# Side-chain replacements in an antibody Fv directed at a gene transfer agent protein

The target was a gene transfer agent protein from Rhodobacterales: MISSVSVTVGKKTHKLKCSTLAMADLEEARGENFDVILNQLIVGNQGVKAIIAAWAALLNDGKGVPTEDAAAVLDDLGGYAVAAPYLAQALNKAFPMLQLKTDADDGEDESAEGGDDEGNEVPPVE

The starting antibody Fv comprised heavy and light variable domains: VH: EVQLVQSGAEVKKPGSSVKVSCKASGGTIKNHYISWVRQAPGQGLEWMGGILRVLGMINYAQKFQGRVTITADESTSTAYMELSSLRSEDTAVYYCARRELFGITAAIWGQGTLVTVSS VL: NFMLTQPHSVSESPGKTVTISCTRSSGDIGSVFVYWYQQRPGSAPTTVIYRDTERASGVPDRFSGSIDSSSNSASLTISGLKTEDEADYYCQSGDGSSNNEVFGGGTKLTVL

This is the structural model for those sequences.
């Protein structure tokens, strides 16, 4: 069962899930197989539009939102660079063998205290 | 901290093959994209291909398709690039570079491996 | 399927500012991340700018990257030039529809 990632900004909590529906929706939006889209995202050979499309597909617990709403969530988080660890967490839950790094360095800094038992919440960016 | 350490310089004859290694010290390679880039004397950087071992993803630049083979051994944290049917114009320094997810940090480059192809 | 064009060389005096351009021949440069690498003679490249504008760890704040969508170009700007900035500089991006990496032709910076 693919788990969600909870992302809290101020009083709003968003749920990311790389669900089967999200993968299919992202393929349709980008005109490309999900494996290629995932590759492009991982290697950093994509840009902001691809990141917004990925968030648009994964938001609403994997049911998706309009791209304008996804861009607004990214802005609320402080931009796509600050938001990247949440996307990595969602990908790791769908593809556990990836083991993507979820912070800016190789040190261990808890993304969420006390919430590690479930939900996998990350502290809100204020 | 992760370092990429490459195999030593090689001198090869035309028509032969070379296999350059790239070992991650203090880290892993299986879940990172490893690019191979070469630089002929006095020339710019030229992408050859790359590998993401955990997804079985291997990419080759069209120019090298059919002559280049890129592999990785996760048990030794080592990536390999093999170039066959060598020509004198393949004389170059060959680099590996490790990319991070979404390009969120700077790529790490190996020190380079000089391959000289001469008769 | 596209090219990144850089000037072959630029030169400027210590303390001055230089800008190195990187123009994309087709497709929108703003739709993909641009990276900048510095290569001193006899050395491996090192990253100076990643994701268009972000400085790599240890890179002085006098280095900056920018994107100009109207000219379909990226720029690396180095202010307060120092003699140690003398190097070759390369831009790089993906093509946005495949896994290919494309490098610019490189720019030799001379600090007089």
């Amino acid at each position: 069962m693919i788990s969600s990632v909870s992302v809290t900004v101020g009083k709003k909590t968003h749920k990311l899930k790389c669900s089967t529906l999200a993968m299919a929706d992202l393929e349709e939006a980008r005109g490309e197989n999900f494996d290629v889209i995932l590759n492009q995202l991982i290697v950093g050979n994509q840009g902001v539009k691809a990141i917004i499309a990925a968030w648009a597909a994964l938001l609403n617990d994997g049911k998706g939102v309009p791209t304008e709403d996804a861009a607004a969530v990214l802005d609320d988080l402080g931009g796509y660079a600050v938001a990247a660890p949440y996307l990595a967490q969602a990908l790791n839950k769908a593809f556990p063998m990836l083991q993507l790094k979820t912070d800016a360095d190789d040190g261990e800094d808890e993304s969420a205290e006390g919430g590690d038992d479930e939900g996998n919440e990350v502290p809100p960016v204020e | 901290e992760v370092q990429l350490v490459q195999s030593g310089a090689e001198v090869k004859k035309p028509g032969s093959s070379v296999k350059v290694s790239c070992k991650a010290s203090g880290g892993t390679i299986k879940n990172h994209y490893i690019s191979w880039v070469r630089q002929a004397p006095g020339q710019g950087l030229e992408w050859m291909g790359g590998i993401l071992r955990v997804l079985g993803m291997i990419n080759y630049a069209q120019k090298f398709q059919g002559r280049v083979t890129i592999t990785a051994d996760e048990s030794t944290s080592t990536a390999y690039m093999e170039l066959s049917s060598l020509r004198s114009e393949d004389t170059a320094v060959y680099y590996c570079a490790r990319r991070e997810l979404f390009g969120i940090t700077a790529a790490i480059w190996g020190q380079g491996t000089l391959v000289t192809v001469s008769s | 399927n596209f090219m990144l064009t850089q000037p072959h060389s630029v030169s400027e005096s210590p303390g001055k500012t230089v800008t190195i351009s990187c123009t994309r021949s087709s497709g929108d440069i703003g739709s993909v991340f641009v990276y900048w690498y510095q290569q001193r003679p006899g050395s491996a490249p090192t990253t100076v700018i990643y994701r268009d504008t972000e400085r790599a760890s240890g890179v002085p704040d006098r280095f900056s990257g920018s994107i100009d969508s109207s000219s379909n170009s990226a720029s690396l700007t180095i202010s307060g030039l120092k003699t140690e900035d003398e190097a070759d500089y390369y831009c790089q991006s993906g093509d946005g529809s495949s896994n290919n990496e494309v490098f610019g032709g490189g720019t030799k910076l001379t600090v007089l």

The site was largely helical, with loops at target residues 44–47 and 99–102. In the starting model, the heavy chain covered a nonpolar surface that included target Leu41, Ile42, Ala88 and Leu98, while the light chain lay against target Gly44 to Gly47 and Tyr80. Antibody residues are labelled heavy or light and numbered sequentially along each chain. All structures and binding effects described here were computed rather than measured.

## 1. Arginine in place of heavy Lys30

With arginine in place of heavy Lys30, the Fv was predicted to bind far better than the starting design. In CDR-H1, the lysine had only grazed target Gln99, whereas arginine hydrogen-bonded to the backbone of target Met97 and Leu98. Its guanidinium group, with several donors, probably suited the carbonyls at this helix end. Heavy Arg98 also gained a salt bridge to target Asp103, although some other contacts lapsed. This mutant became the parent sequence, the best design so far and the basis for further replacements.

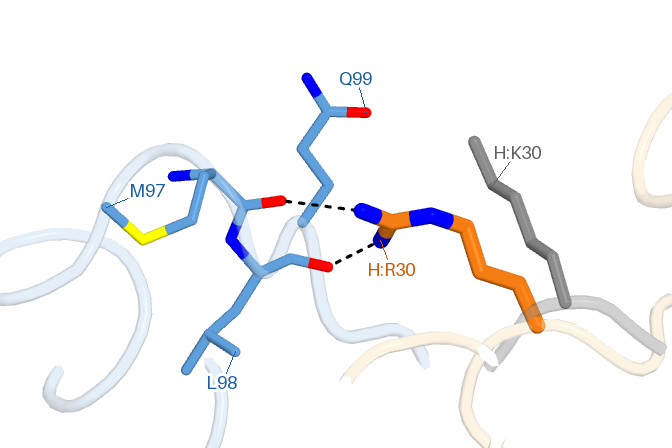
Arginine (orange) in place of heavy Lys30 (gray) beside target Met97, Leu98 and Gln99 (blue), with the old binder laid onto the new pose. These views use one predicted model apiece and draw its polar contacts as dashes; the text follows the consensus of the predictions, so the two can differ.

## 2. Serine in place of light Gly94

Serine in place of light Gly94 improved predicted binding. The CDR-L3 glycine had scarcely reached target Asn45, but serine packed against that residue and hydrogen-bonded to it. A small hydroxyl side chain apparently gave the amide a partner without crowding it. Heavy Phe102 also regained a backbone hydrogen bond to target Ile42. The replacement was carried forward.

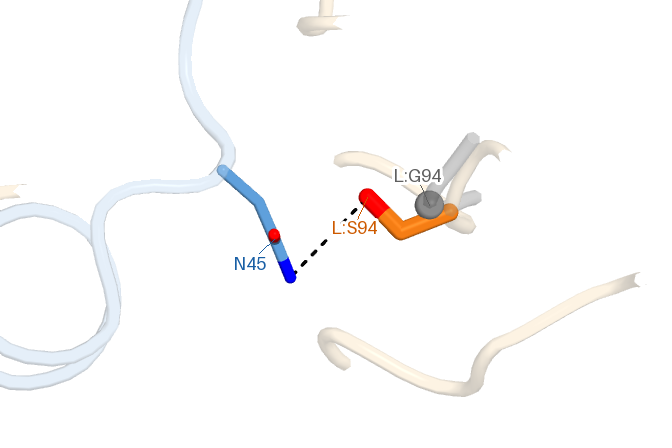
Serine in place of light Gly94, with target Asn45.

## 3. Asparagine in place of light Val32

The mutant with asparagine in place of light Val32 roughly matched the parent sequence in predicted binding. Both side chains at this CDR-L1 position merely brushed target Asn45, Gln46 and Gly47, which may explain why polarity mattered little. A hydrogen bond from light Asn99 to target Asn45 disappeared without evident cost. Valine was retained.

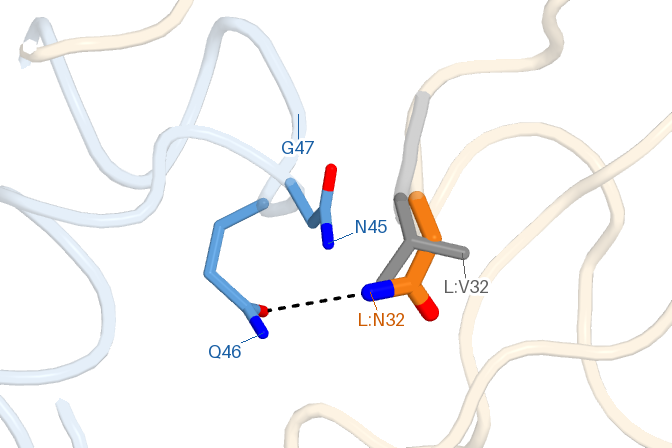
Asparagine in place of light Val32, with target Asn45, Gln46 and Gly47.

## 4. Arginine in place of heavy Glu100

With arginine in place of heavy Glu100, the Fv was expected to underperform the parent sequence. The CDR-H3 glutamate had sat near the like charge of target Asp103, yet arginine hydrogen-bonded to the backbone of target Thr102 instead of pairing with the aspartate. Meanwhile, the salt bridge from heavy Arg98 to target Asp103 was lost. Disturbing that pair may have cost more than relieving the repulsion gained, and glutamate was kept.

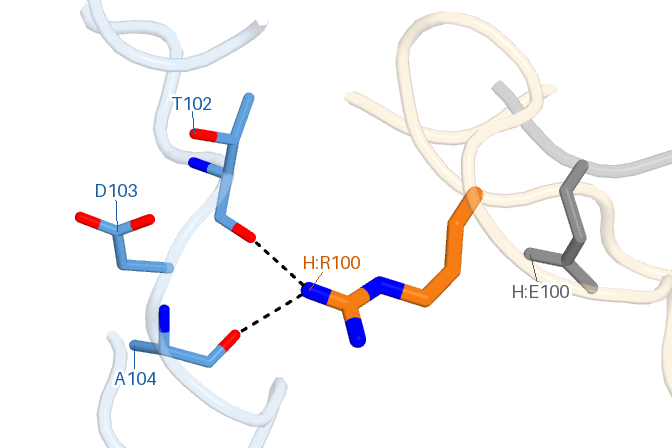
Arginine in place of heavy Glu100, with target Thr102, Asp103 and Ala104.

## 5. Leucine in place of heavy Phe102

Leucine in place of heavy Phe102 weakened modelled binding. From CDR-H3, the ring had rested against target Leu41, Ile42, Ala84, Leu87, Ala88 and Leu91. Leucine preserved the backbone hydrogen bond to target Ile42 but no longer reached Ala84, Leu87 or Leu91. Although nonpolar, it seemed too small to fill the space between the helices. The parent sequence was unchanged.

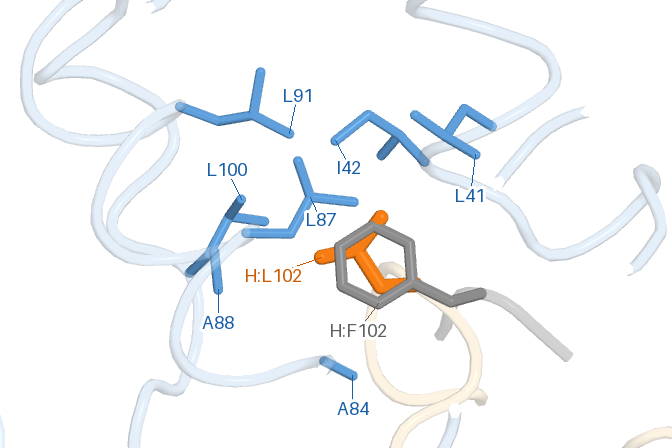
Leucine in place of heavy Phe102, with target Leu41, Ile42, Ala84, Leu87, Ala88 and Leu91.

## 6. Lysine in place of heavy Arg30

The mutant with lysine in place of heavy Arg30, a return to the starting residue, fell below the parent sequence in predicted binding. Lysine hydrogen-bonded to target Gln99 but gave up the backbone bonds to target Met97 and Leu98. Because both side chains are positive, the comparison suggested that hydrogen-bond geometry mattered more than charge alone. Arginine stayed.

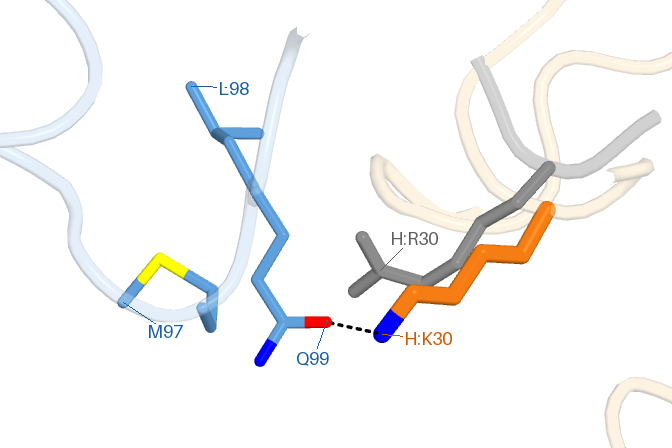
Lysine in place of heavy Arg30, with target Met97, Leu98 and Gln99.

## 7. Asparagine in place of heavy Ile104

When it carried asparagine in place of heavy Ile104, the Fv was predicted to bind less well than the parent sequence. The CDR-H3 isoleucine had packed against target Ala81, Ala84 and Thr102. Asparagine kept only the Ala81 contact, adding a hydrogen bond to its backbone. That bond probably could not repay the lost packing and the cost of desolvating an amide. The replacement was set aside.

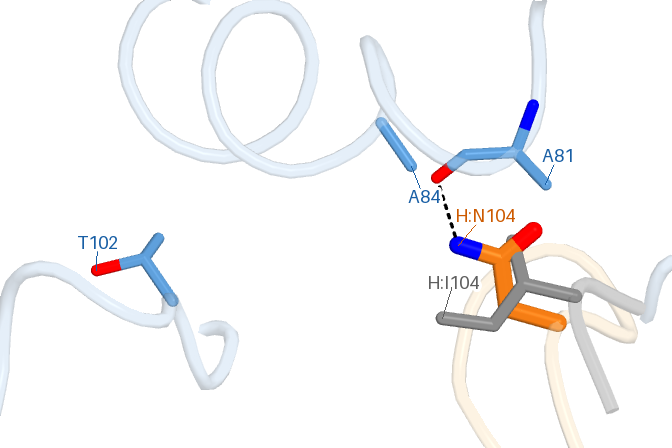
Asparagine in place of heavy Ile104, with target Ala81, Ala84 and Thr102.

## 8. Glutamine in place of heavy Gly103

Glutamine in place of heavy Gly103 was about neutral for computed binding. Where the CDR-H3 glycine had made only glancing contact, glutamine packed against target Gly44 and hydrogen-bonded to target Asn45 and the Val43 backbone. However, light Ser31 lost its backbone bond to target Gly47, and light Phe33 lost packing against target Gln46 and Ile51. Gains in one chain may have cancelled losses in the other. Glycine was retained.

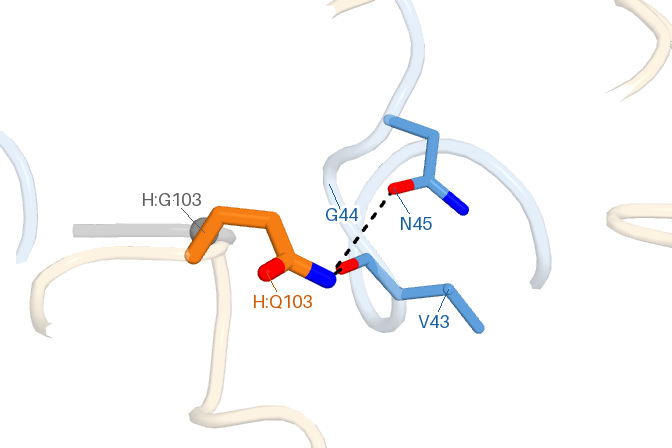
Glutamine in place of heavy Gly103, with target Val43, Gly44 and Asn45.

## 9. Tyrosine in place of heavy Val54

The mutant with tyrosine in place of heavy Val54 fell far below the parent sequence in predicted binding. The CDR-H2 valine had rested on target Leu98. Tyrosine also reached target Met97 and hydrogen-bonded to the Leu98 backbone, but the pose shifted. Heavy Asn31 parted from target Leu100, heavy Leu55 from target Ile42, and heavy Arg98 from target Asp103. The ring was probably too bulky for the original arrangement, and valine was kept.

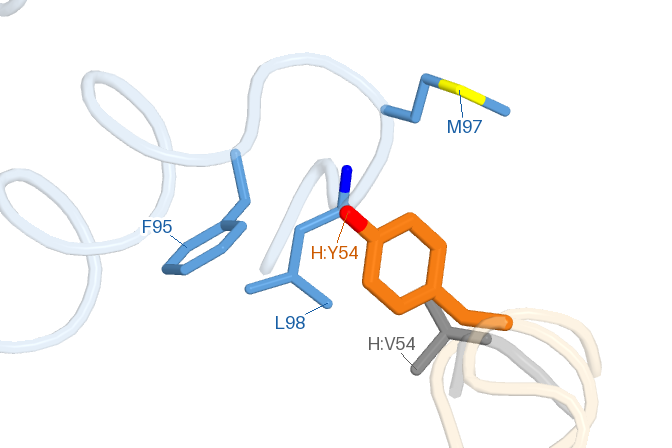
Tyrosine in place of heavy Val54 beside target Phe95, Met97 and Leu98, with the old binder laid onto the new pose.

## 10. Proline in place of light Ser97

With proline in place of light Ser97, the Fv was expected to track the parent sequence closely. Serine had only skimmed target Glu32, Val36 and Gln40, and proline stayed in marginal contact with the latter two. This peripheral CDR-L3 position appeared to tolerate a more constrained backbone without benefiting from it. The parent sequence stood.

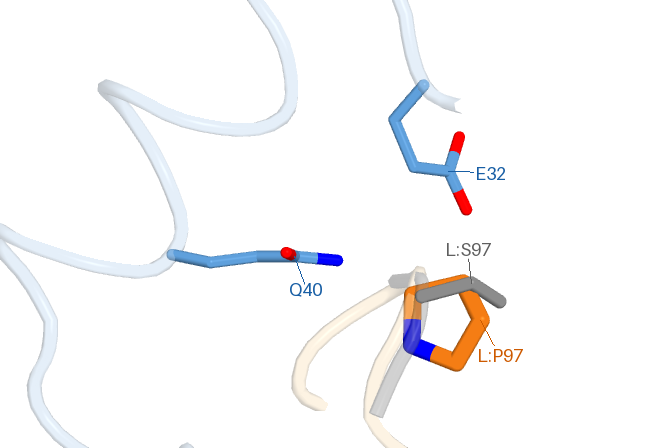
Proline in place of light Ser97, with target Glu32 and Gln40.

## 11. Serine in place of heavy Phe102

Serine in place of heavy Phe102 severely weakened predicted binding. The backbone hydrogen bond to target Ile42 survived, but all the ring's packing vanished and the pose shifted. Together with the milder loss for leucine, this suggested that the position depended on nonpolar bulk, for which the backbone bond was no substitute. Phenylalanine was retained.

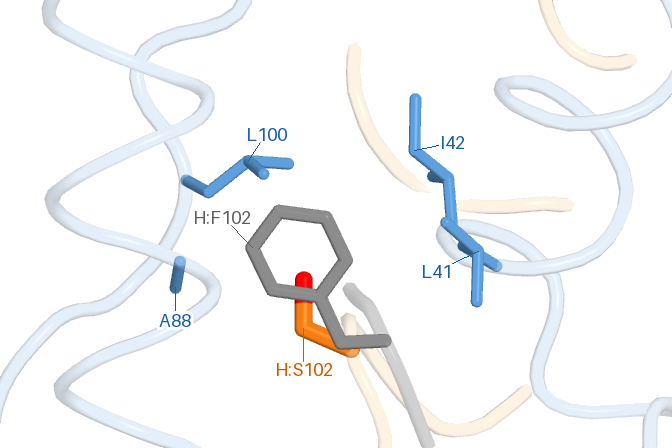
Serine in place of heavy Phe102 beside target Leu41, Ile42, Ala88 and Leu100, with the old binder laid onto the new pose.

## 12. Threonine in place of heavy Met57

The mutant with threonine in place of heavy Met57 outperformed the parent sequence in modelled binding. The CDR-H2 methionine had simply leaned on target Asn39, whereas threonine hydrogen-bonded to it. A short hydroxyl side chain was plausibly a better partner for the amide, and new packing between heavy Val54 and target Ile42 may also have contributed. This mutant became the parent sequence.

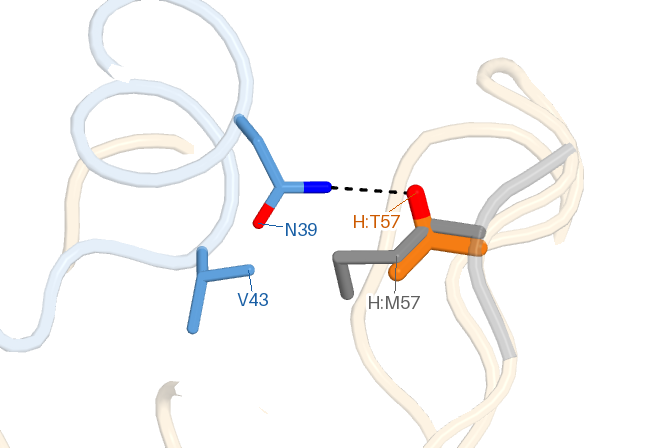
Threonine in place of heavy Met57, with target Asn39 and Val43.

## 13. Threonine in place of light Tyr35

With threonine in place of light Tyr35, the Fv was predicted to bind about as well as the parent sequence. The CDR-L1 tyrosine had hydrogen-bonded to target Asn45 and the Gly44 backbone, while threonine made no lasting target contact. Those bonds apparently contributed little net energy, perhaps because water could replace them. The replacement was not adopted.

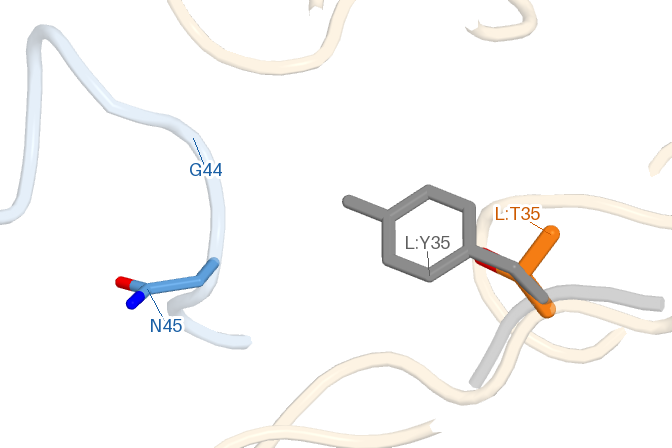
Threonine in place of light Tyr35, with target Gly44 and Asn45.

## 14. Phenylalanine in place of light Tyr35

Phenylalanine in place of light Tyr35 left computed binding essentially unchanged. Without the hydroxyl, the ring lost the hydrogen bonds and only grazed target Gly44 and Asn45. Read alongside the threonine mutant, this implied that neither hydroxyl nor ring was essential. Tyrosine remained.

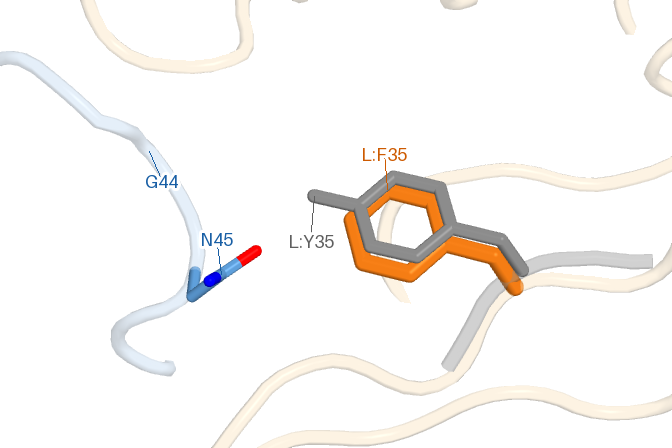
Phenylalanine in place of light Tyr35, with target Gly44 and Asn45.

## The resulting design and the preferences of the target

The best design combined heavy Arg30, heavy Thr57 and light Ser94. It had a confidently modelled interface and was predicted to bind far better than the starting Fv.

Its sequence was: VH: EVQLVQSGAEVKKPGSSVKVSCKASGGTIRNHYISWVRQAPGQGLEWMGGILRVLGTINYAQKFQGRVTITADESTSTAYMELSSLRSEDTAVYYCARRELFGITAAIWGQGTLVTVSS VL: NFMLTQPHSVSESPGKTVTISCTRSSGDIGSVFVYWYQQRPGSAPTTVIYRDTERASGVPDRFSGSIDSSSNSASLTISGLKTEDEADYYCQSSDGSSNNEVFGGGTKLTVL

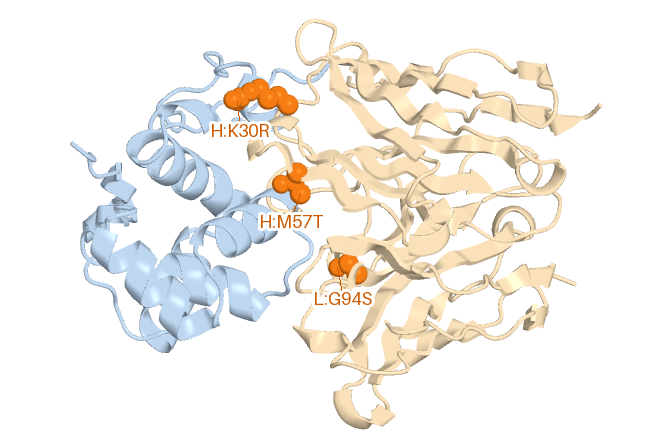
The final complex, with the target in pale blue, the binder in pale orange and side chains that differ from the start as orange spheres.

The predictions favored a nonpolar core, with a large aromatic ring at heavy 102 between the target helices, a hydrophobic side chain at heavy 104 against target Ala81 and Ala84, and a compact one at heavy 54 beside target Leu98. Around this core they favored arginine at heavy 30 for the backbone of target Met97 and Leu98, and small hydroxyl side chains at heavy 57 and light 94 for target Asn39 and Asn45, respectively. Light 32, 35 and 97 and heavy 103 tolerated the replacements tried.

The predictions argued against shrinking heavy Phe102, making heavy Ile104 polar, placing a bulky ring at heavy 54, or reversing the charge of heavy Glu100. The last two both came with loss of the salt bridge from heavy Arg98 to target Asp103. A new hydrogen bond tended to improve predicted binding only when the main packing and this salt bridge were also in place.